# Mutating a minibinder against ribosomal protein S8

The target is ribosomal protein S8 from Aquibacillus.

Target sequence: MRSEHKKDNSTLKKSEASNHISIPITKSMMDFMLKYKTPKGIDALHVILHNGFIELSGIATKKLVKIPFNIKLKPIKTEHRKIYFEILELKPVNLKWLNKLIFQKPPILSYNDVVIMDLNGIKRLRTLPYGTISDLEVKENFIWCHVDLK

Starting binder sequence: EEEEEEEEEEEEYLKKLDKFLEKEDEIMEKREKVSKKKRKARRKIRRRLVKALFLGWLRIYRN

Modelled complex:
């Protein structure tokens, strides 16, 4: 019989050994970034923060045709300075050129079954001393980036 | 030469980001209920992290 019994471990947890800081990233900061650069052929790109995921929407233009799009991304994993996102929703479906336009941007952004953002992809980003990303949560109208400062 | 021009352009954007973050940090720090020491550490790391995200954004959609 394999044990599924409840552990009666200590009720006290020590968190003082960690150089841990939680950084809230606001919609205003994201709007600032979008203001200066958007993918070619995309207009009205904006971000909506939901509990648990990020919504991206905009209008893609290809050969005089305007296509409204919507993408919902859930952060699912972090690894050092990589952030993995699951695509919860992508409208319209079956637009590989749009997915490529947005998510296939090596060395920083790549897409297979999940979207990977690698903040170590460029030397200049790698040298910034903010530590490593231990977790990322979207809640309370913020993107909470939890970093470990070694 | 081309790499130097790109970095110079990025520095112009970073100056604008610094100005923006100065205002944002002031607003956010009024809402934070943490010690003065913890607030200062948060601001420092936040600016570095946002700078990294911003530079990443600029490099992702270049050309």
């Amino acid at each position: 019989m394999r044990s599924e019994h409840k552990k009666d471990n200590s009720t006290l947890k020590k968190s003082e050994a960690s150089n841990h800081i939680s950084i809230p990233i606001t919609k205003s900061m994201m709007d600032f970034m979008l203001k200066y650069k958007t993918p070619k052929g995309i207009d009205a790109l904006h971000v909506i923060l939901h509990n648990g995921f990020i919504e991206l929407s905009g209008i893609a233009t290809k050969k005089l045709v305007k296509i409204p799009f919507n993408i919902k991304l859930k952060p699912i994993k972090t690894e050092h300075r990589k952030i993995y996102f699951e695509i919860l929703e992508l409208k319209p479906v079956n637009l590989k050129w749009l997915n490529k336009l947005i998510f296939q941007k090596p060395p920083i952004l790549s897409y297979n079954d999940v979207v990977i953002m690698d903040l170590n992809g460029i030397k200049r980003l790698r040298t910034l001393p903010y530590g490593t990303i231990s977790d990322l949560e979207v809640k309370e109208n913020f993107i909470w980036c939890h970093v470990d400062l070694k | 030469e081309e790499e130097e021009e790109e970095e110079e352009e990025e520095e112009e954007y970073l100056k604008k980001l610094d100005k923006f973050l100065e205002k944002e940090d002031e607003i956010m720090e009024k809402r934070e209920k943490v010690s003065k020491k913890k607030r200062k550490a948060r601001r420092k790391i936040r600016r570095r992290l946002v700078k990294a995200l911003f530079l990443g954004w600029l490099r992702i959609y270049r050309n």

All structures and binding effects described here are computed predictions, and none has been measured.

## 1. What does L17H + M28F do?

L17H + M28F, in the binder's first helix, is predicted to be harmful and is dropped. H17 still rests on target F32, and F28 adds target F142 to methionine's contacts with P24 and T26. However, binder E10 loses its salt bridge to target R124. Burying a more polar residue against F32 may also cost something, though neither mutation is tested alone.

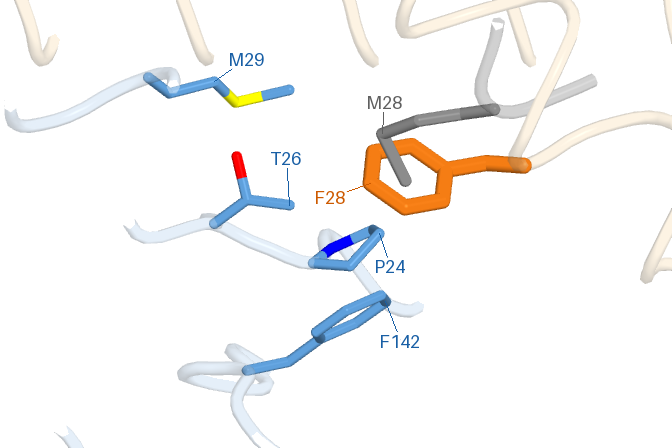
M28F near target P24, T26, M29 and F142, with the old side chain gray, the new one orange and target residues blue. Throughout, dashed lines are the polar contacts of just the one model drawn; the description keeps to bonds found in a majority of the models.

## 2. How does V34L fare?

V34L is computed to be favorable and becomes the incumbent. Neither valine nor leucine at this binder loop position touches the target steadily. Binder R42 gains packing on target P24, but the contacts offer no direct explanation for the improvement.

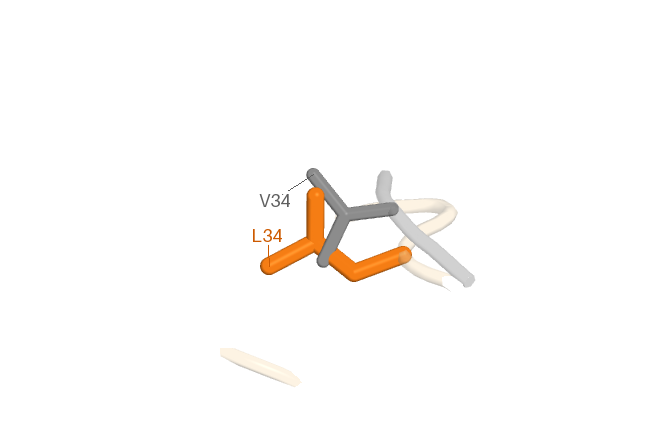
V34L, with no target residue close enough to draw.

## 3. What comes of Y13F?

With Y13F the modelled interface deteriorates, so tyrosine stays. Without its hydroxyl, this first-helix ring keeps target Y36 and adds F32. Meanwhile binder K16, E24 and V50 lose their packing on target Y36, T26 and M29, respectively, which may outweigh the gains.

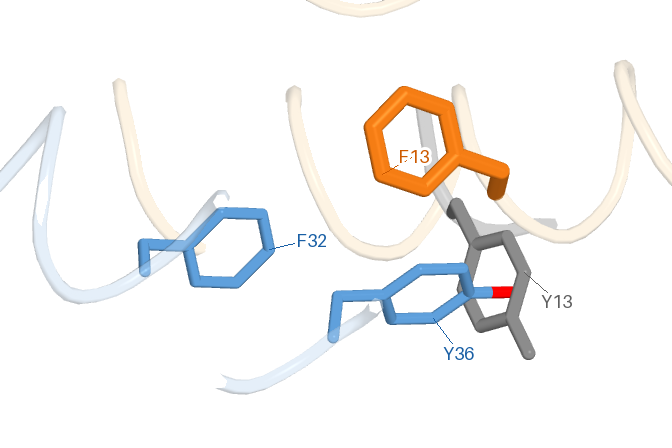
Y13F beside target F32 and Y36.

## 4. What is the effect of W57V + L58F?

W57V + L58F, in the second helix, underperforms in silico and is discarded. Tryptophan spans target M33, L34, K37, P39 and L45 and hydrogen-bonds to the backbone there, whereas valine reaches only M33. F58 adds target Y36 to K37, but binder E10 and E11 lose their salt bridges to target R124. The cost cannot be assigned to either mutation.

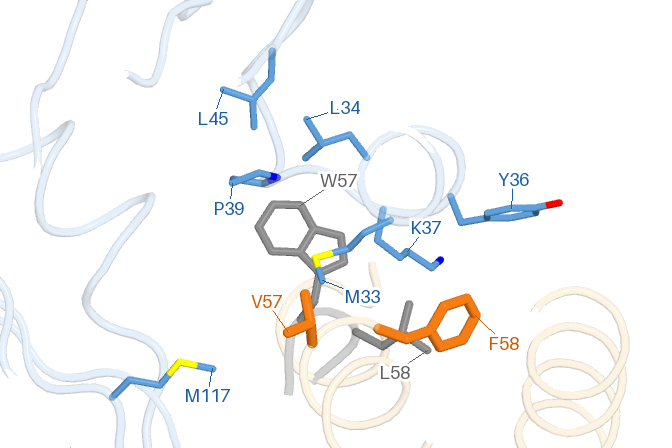
W57V + L58F near target M33, L34, Y36, K37, P39 and L45.

## 5. What happens with E24R?

E24R is predicted to be harmless but no better, so the incumbent stands. In the first helix, glutamate's hydrogen bond to target T26 gives way to one from arginine to the P24 backbone, with packing on P24, T26 and M29. The pose shifts, bringing binder Y13 and K16 onto target F32 and breaking the R124 salt bridges. These changes appear to cancel.

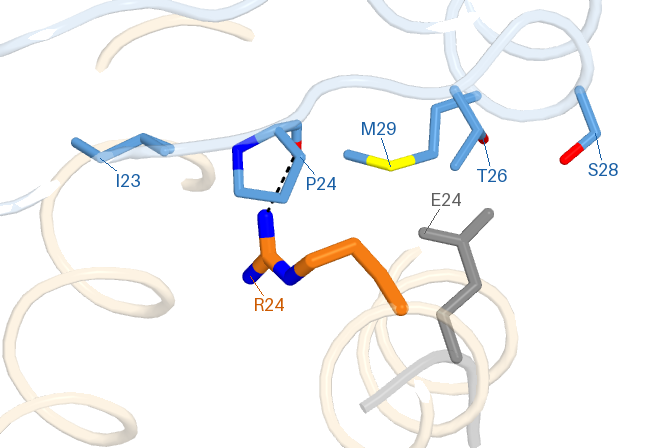
E24R among target P24, T26 and M29.

## 6. How does E24V + I60A compare?

E24V + I60A outperforms the incumbent in silico and replaces it. V24 gives up the hydrogen bond to target T26 and packs on P24 and M29, a nonpolar patch that plausibly suits it. In the second helix, A60 only grazes target I108, where isoleucine lay against K105, I108 and L109.

The pose shifts: binder E9 pairs with target K37, Y13 and K16 meet target F32, and the R124 salt bridges disappear. Neither mutation can take sole credit.

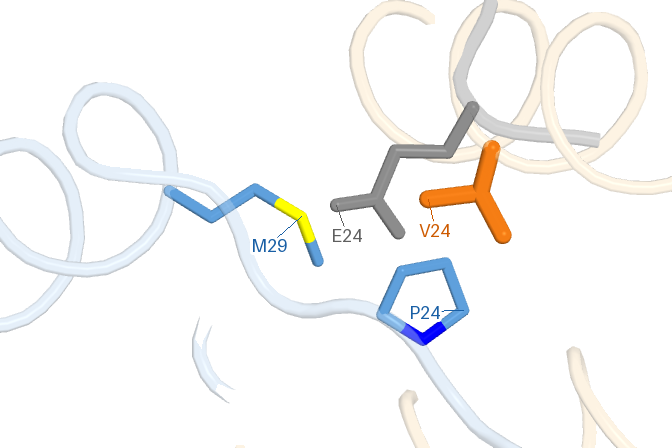
E24V near target P24 and M29, with the old binder laid onto the new pose.

## 7. What does M28L + R62Q change?

M28L + R62Q is computed to be unfavorable and is not kept. Leucine contacts target P24 and W144 as methionine does, and binder loop position 62 skims target K37 either way. The visible loss lies elsewhere: binder R46 lets go of target I21 and the S22 backbone. The mutated sites themselves reveal little about why.

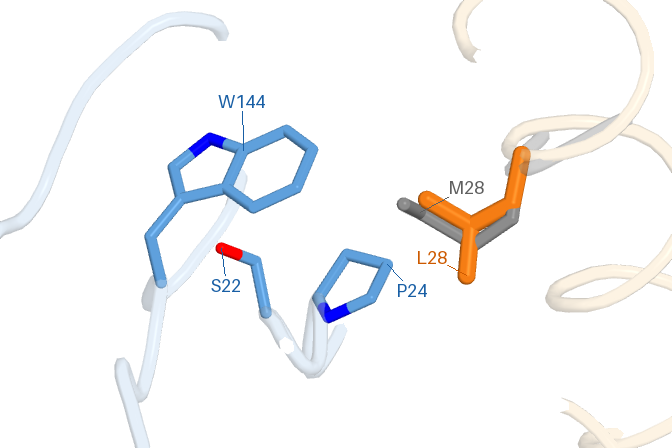
M28L beside target S22, P24 and W144.

## 8. Where does G56Q + R62P lead?

G56Q + R62P is computed to be neutral and is set aside. Glycine in the second helix hardly reaches target I122, while glutamine packs on I108, I122 and T127 and hydrogen-bonds to the I122 backbone. P62 remains marginal to target K37. Added contacts evidently need not improve a prediction.

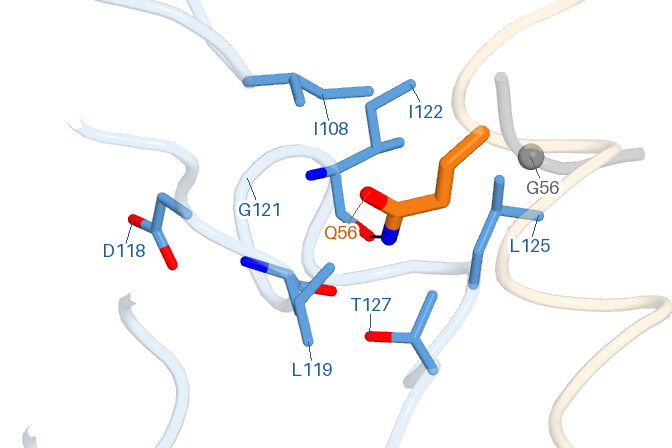
G56Q near target I108, I122 and T127.

## 9. What is the result of R42Q?

R42Q leaves the modelled interface about as good as before, and arginine stays. In the second helix, glutamine retains packing on target I21 and the hydrogen bond to the H20 backbone, losing the one to A17. Binder R46 also releases target I21 and S22, so that loss alone probably does not explain mutant 7.

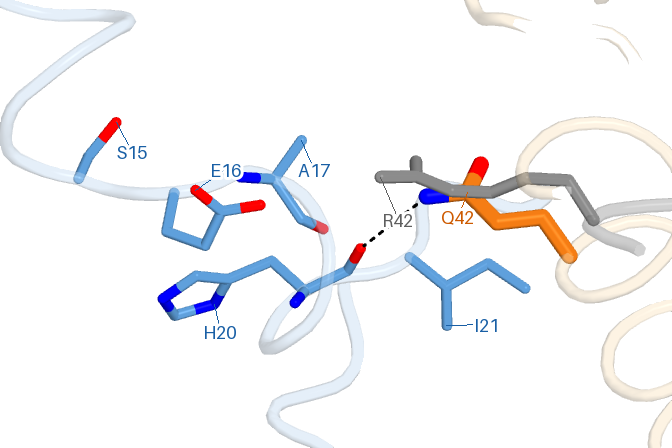
R42Q beside target A17, H20 and I21.

## 10. How does V24Y + R48M perform?

V24Y + R48M is predicted to be very harmful and is rejected. Tyrosine keeps target M29 but leaves P24, instead packing on and hydrogen-bonding to T26. In the second helix, M48 settles on target L128, which arginine only brushes. A rigid ring may fit poorly in valine's place, although R48M could be responsible too.

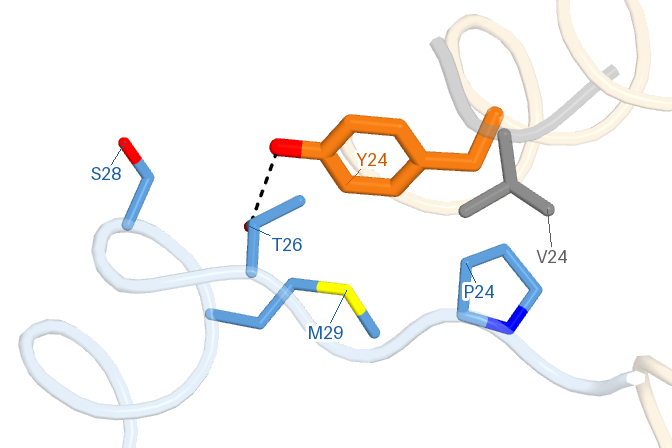
V24Y among target P24, T26 and M29.

## 11. What follows from A52E + L53V?

With A52E + L53V the modelled interface improves, making this mutant the incumbent. In the second helix, E52 keeps alanine's contact with target L125 and adds packing and a salt bridge to R124. V53 packs on target L119, replacing leucine's glancing contacts. Binder W57 also gains target M117, and the A60 backbone hydrogen-bonds to target K105. Giving R124 an acidic partner again is a plausible cause, but it is not isolated.

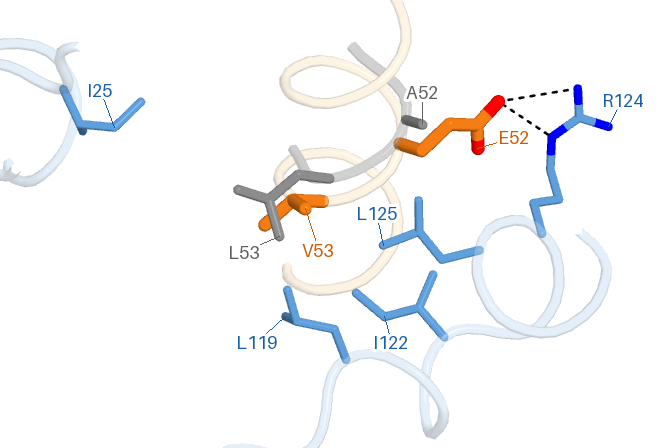
A52E + L53V near target L119, I122, R124 and L125.

## 12. What does E6Y + K38E do?

E6Y + K38E makes no appreciable difference in silico and is not retained. These positions, in the first and second helix respectively, have no stable target contact before or after. Elsewhere, binder A60 gains packing on target P107 and I108 while E9 loses its bridge to target K37, perhaps an even trade.

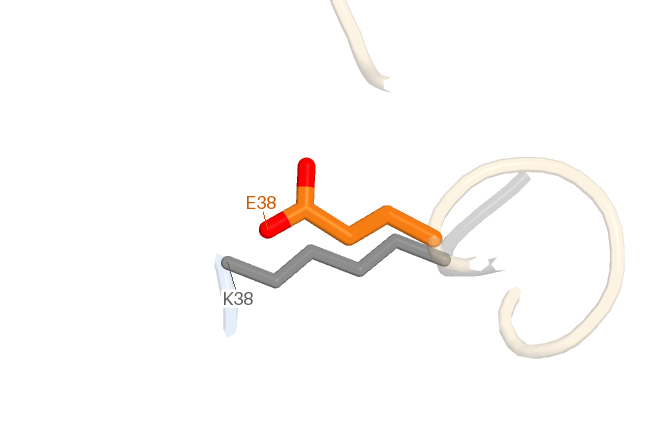
K38E, with no target residue near enough to show.

## 13. What happens with K38E + W57V?

K38E + W57V is predicted to be harmless, though the incumbent remains. E38 stays off the interface. Valine keeps only target M33 from tryptophan's contacts with M33, L34, L109 and M117, while binder Y61 picks up L109, possibly compensating. The deterioration in mutant 4 may therefore reflect L58F or the earlier pose.

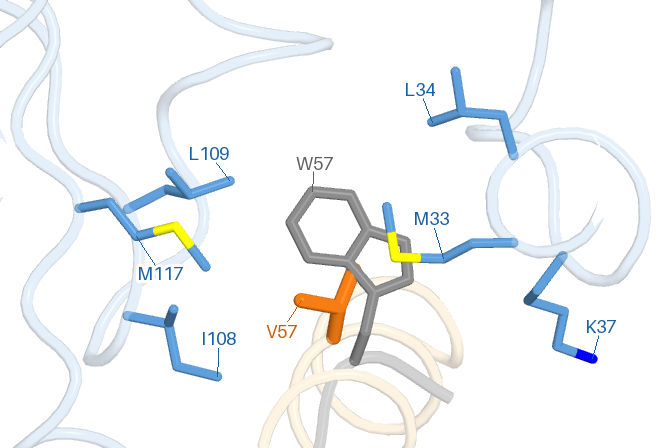
W57V near target M33, L34, L109 and M117.

## 14. How does E9R + V24S fare?

E9R + V24S, both in the first helix, is computed to be unfavorable and is dropped. Arginine cannot keep glutamate's salt bridge to the positive target K37, and small, polar serine scarcely reaches target P24 and M29. Since mutant 12 loses the same bridge without penalty, the thinner packing is the likelier cause.

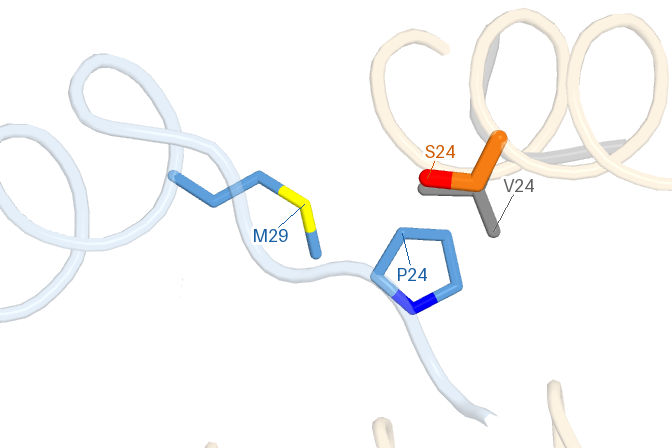
V24S beside target P24 and M29.

## 15. What comes of R42V + W57Y?

R42V + W57Y performs on a par with the incumbent in silico and is not adopted. Valine keeps target I21 but cannot make arginine's hydrogen bonds to the A17, S18 and H20 backbone. Tyrosine holds target M33 and L34, trading L109 and M117 for packing and a backbone hydrogen bond at K37. Both positions seem tolerant.

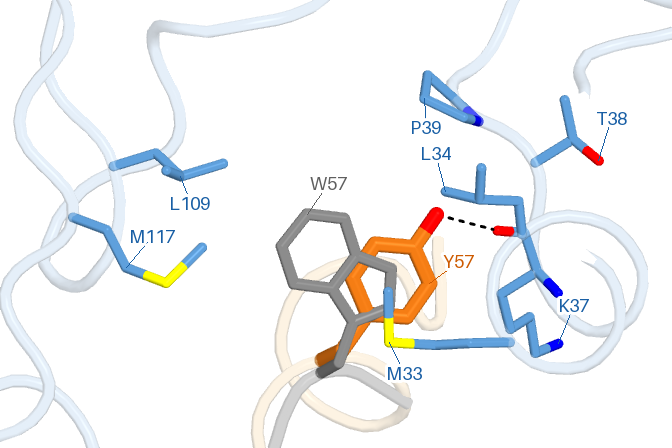
W57Y among target M33, L34, K37, L109 and M117.

## 16. What does R42Q do in this background?

R42Q is again predicted to be neutral, leaving the incumbent unchanged. Glutamine now makes none of arginine's backbone hydrogen bonds but still packs on target I21. That packing, common to every residue tried here, may be what matters.

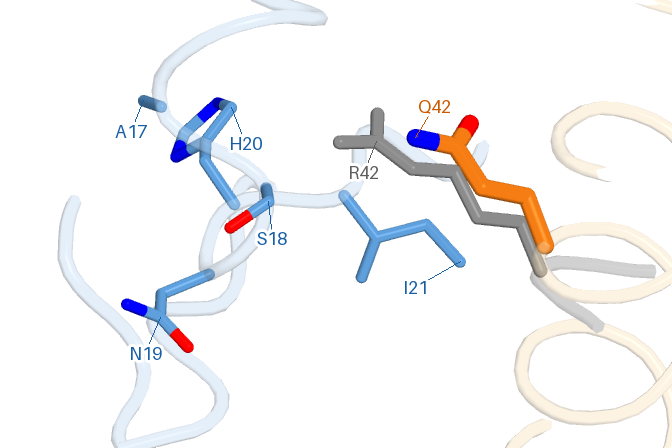
R42Q near target A17, S18, H20 and I21.

## Which design comes out best?

Mutant 11 does, carrying E24V + V34L + A52E + L53V + I60A. It far outperforms the starting binder in silico, and its interface is predicted with confidence.

Final binder sequence: EEEEEEEEEEEEYLKKLDKFLEKVDEIMEKREKLSKKKRKARRKIRRRLVKEVFLGWLRAYRN

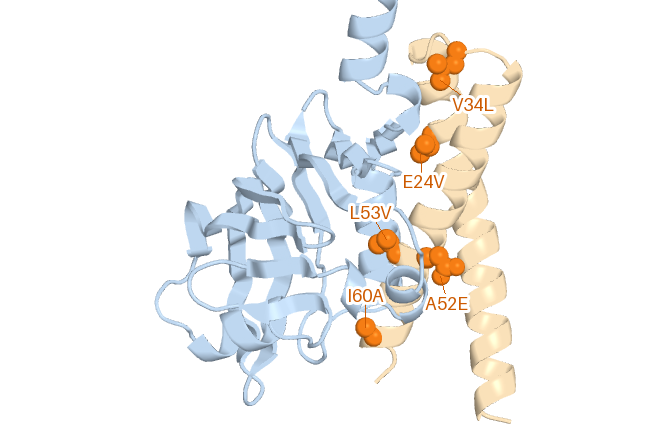
The whole final complex, with the target pale blue, the binder pale orange and side chains that differ from the start as orange spheres.

## What does this target want from a binder?

The predictions favor a largely nonpolar interface with charged partners at its edges. Binder Y13, L17, F20 and F54 supply aromatic or aliphatic side chains around target F32, while V24 and M28 cover target P24, M29 and W144. Binder I45, R46 and L49 lie along target I21 and I23, and W57, L58 and Y61 cover the region around target M33 to P39. Many of these positions are never varied, so their importance is inferred from contacts.

The favorable pairs put compact hydrophobic residues at binder positions 24 and 53, alanine at 60, and an acid at 52 facing target R124. Leucine at 34 is also favored, for unclear reasons. Position 42 accepts arginine, glutamine or valine against target I21, and in the final background position 57 accepts tryptophan, tyrosine or valine against target M33.

The predictions argue against Y13F and, less certainly because they come in pairs, against tyrosine or serine at 24, histidine at 17, phenylalanine or leucine at 28, and phenylalanine at 58. Extra contacts alone are no assurance of a better modelled interface.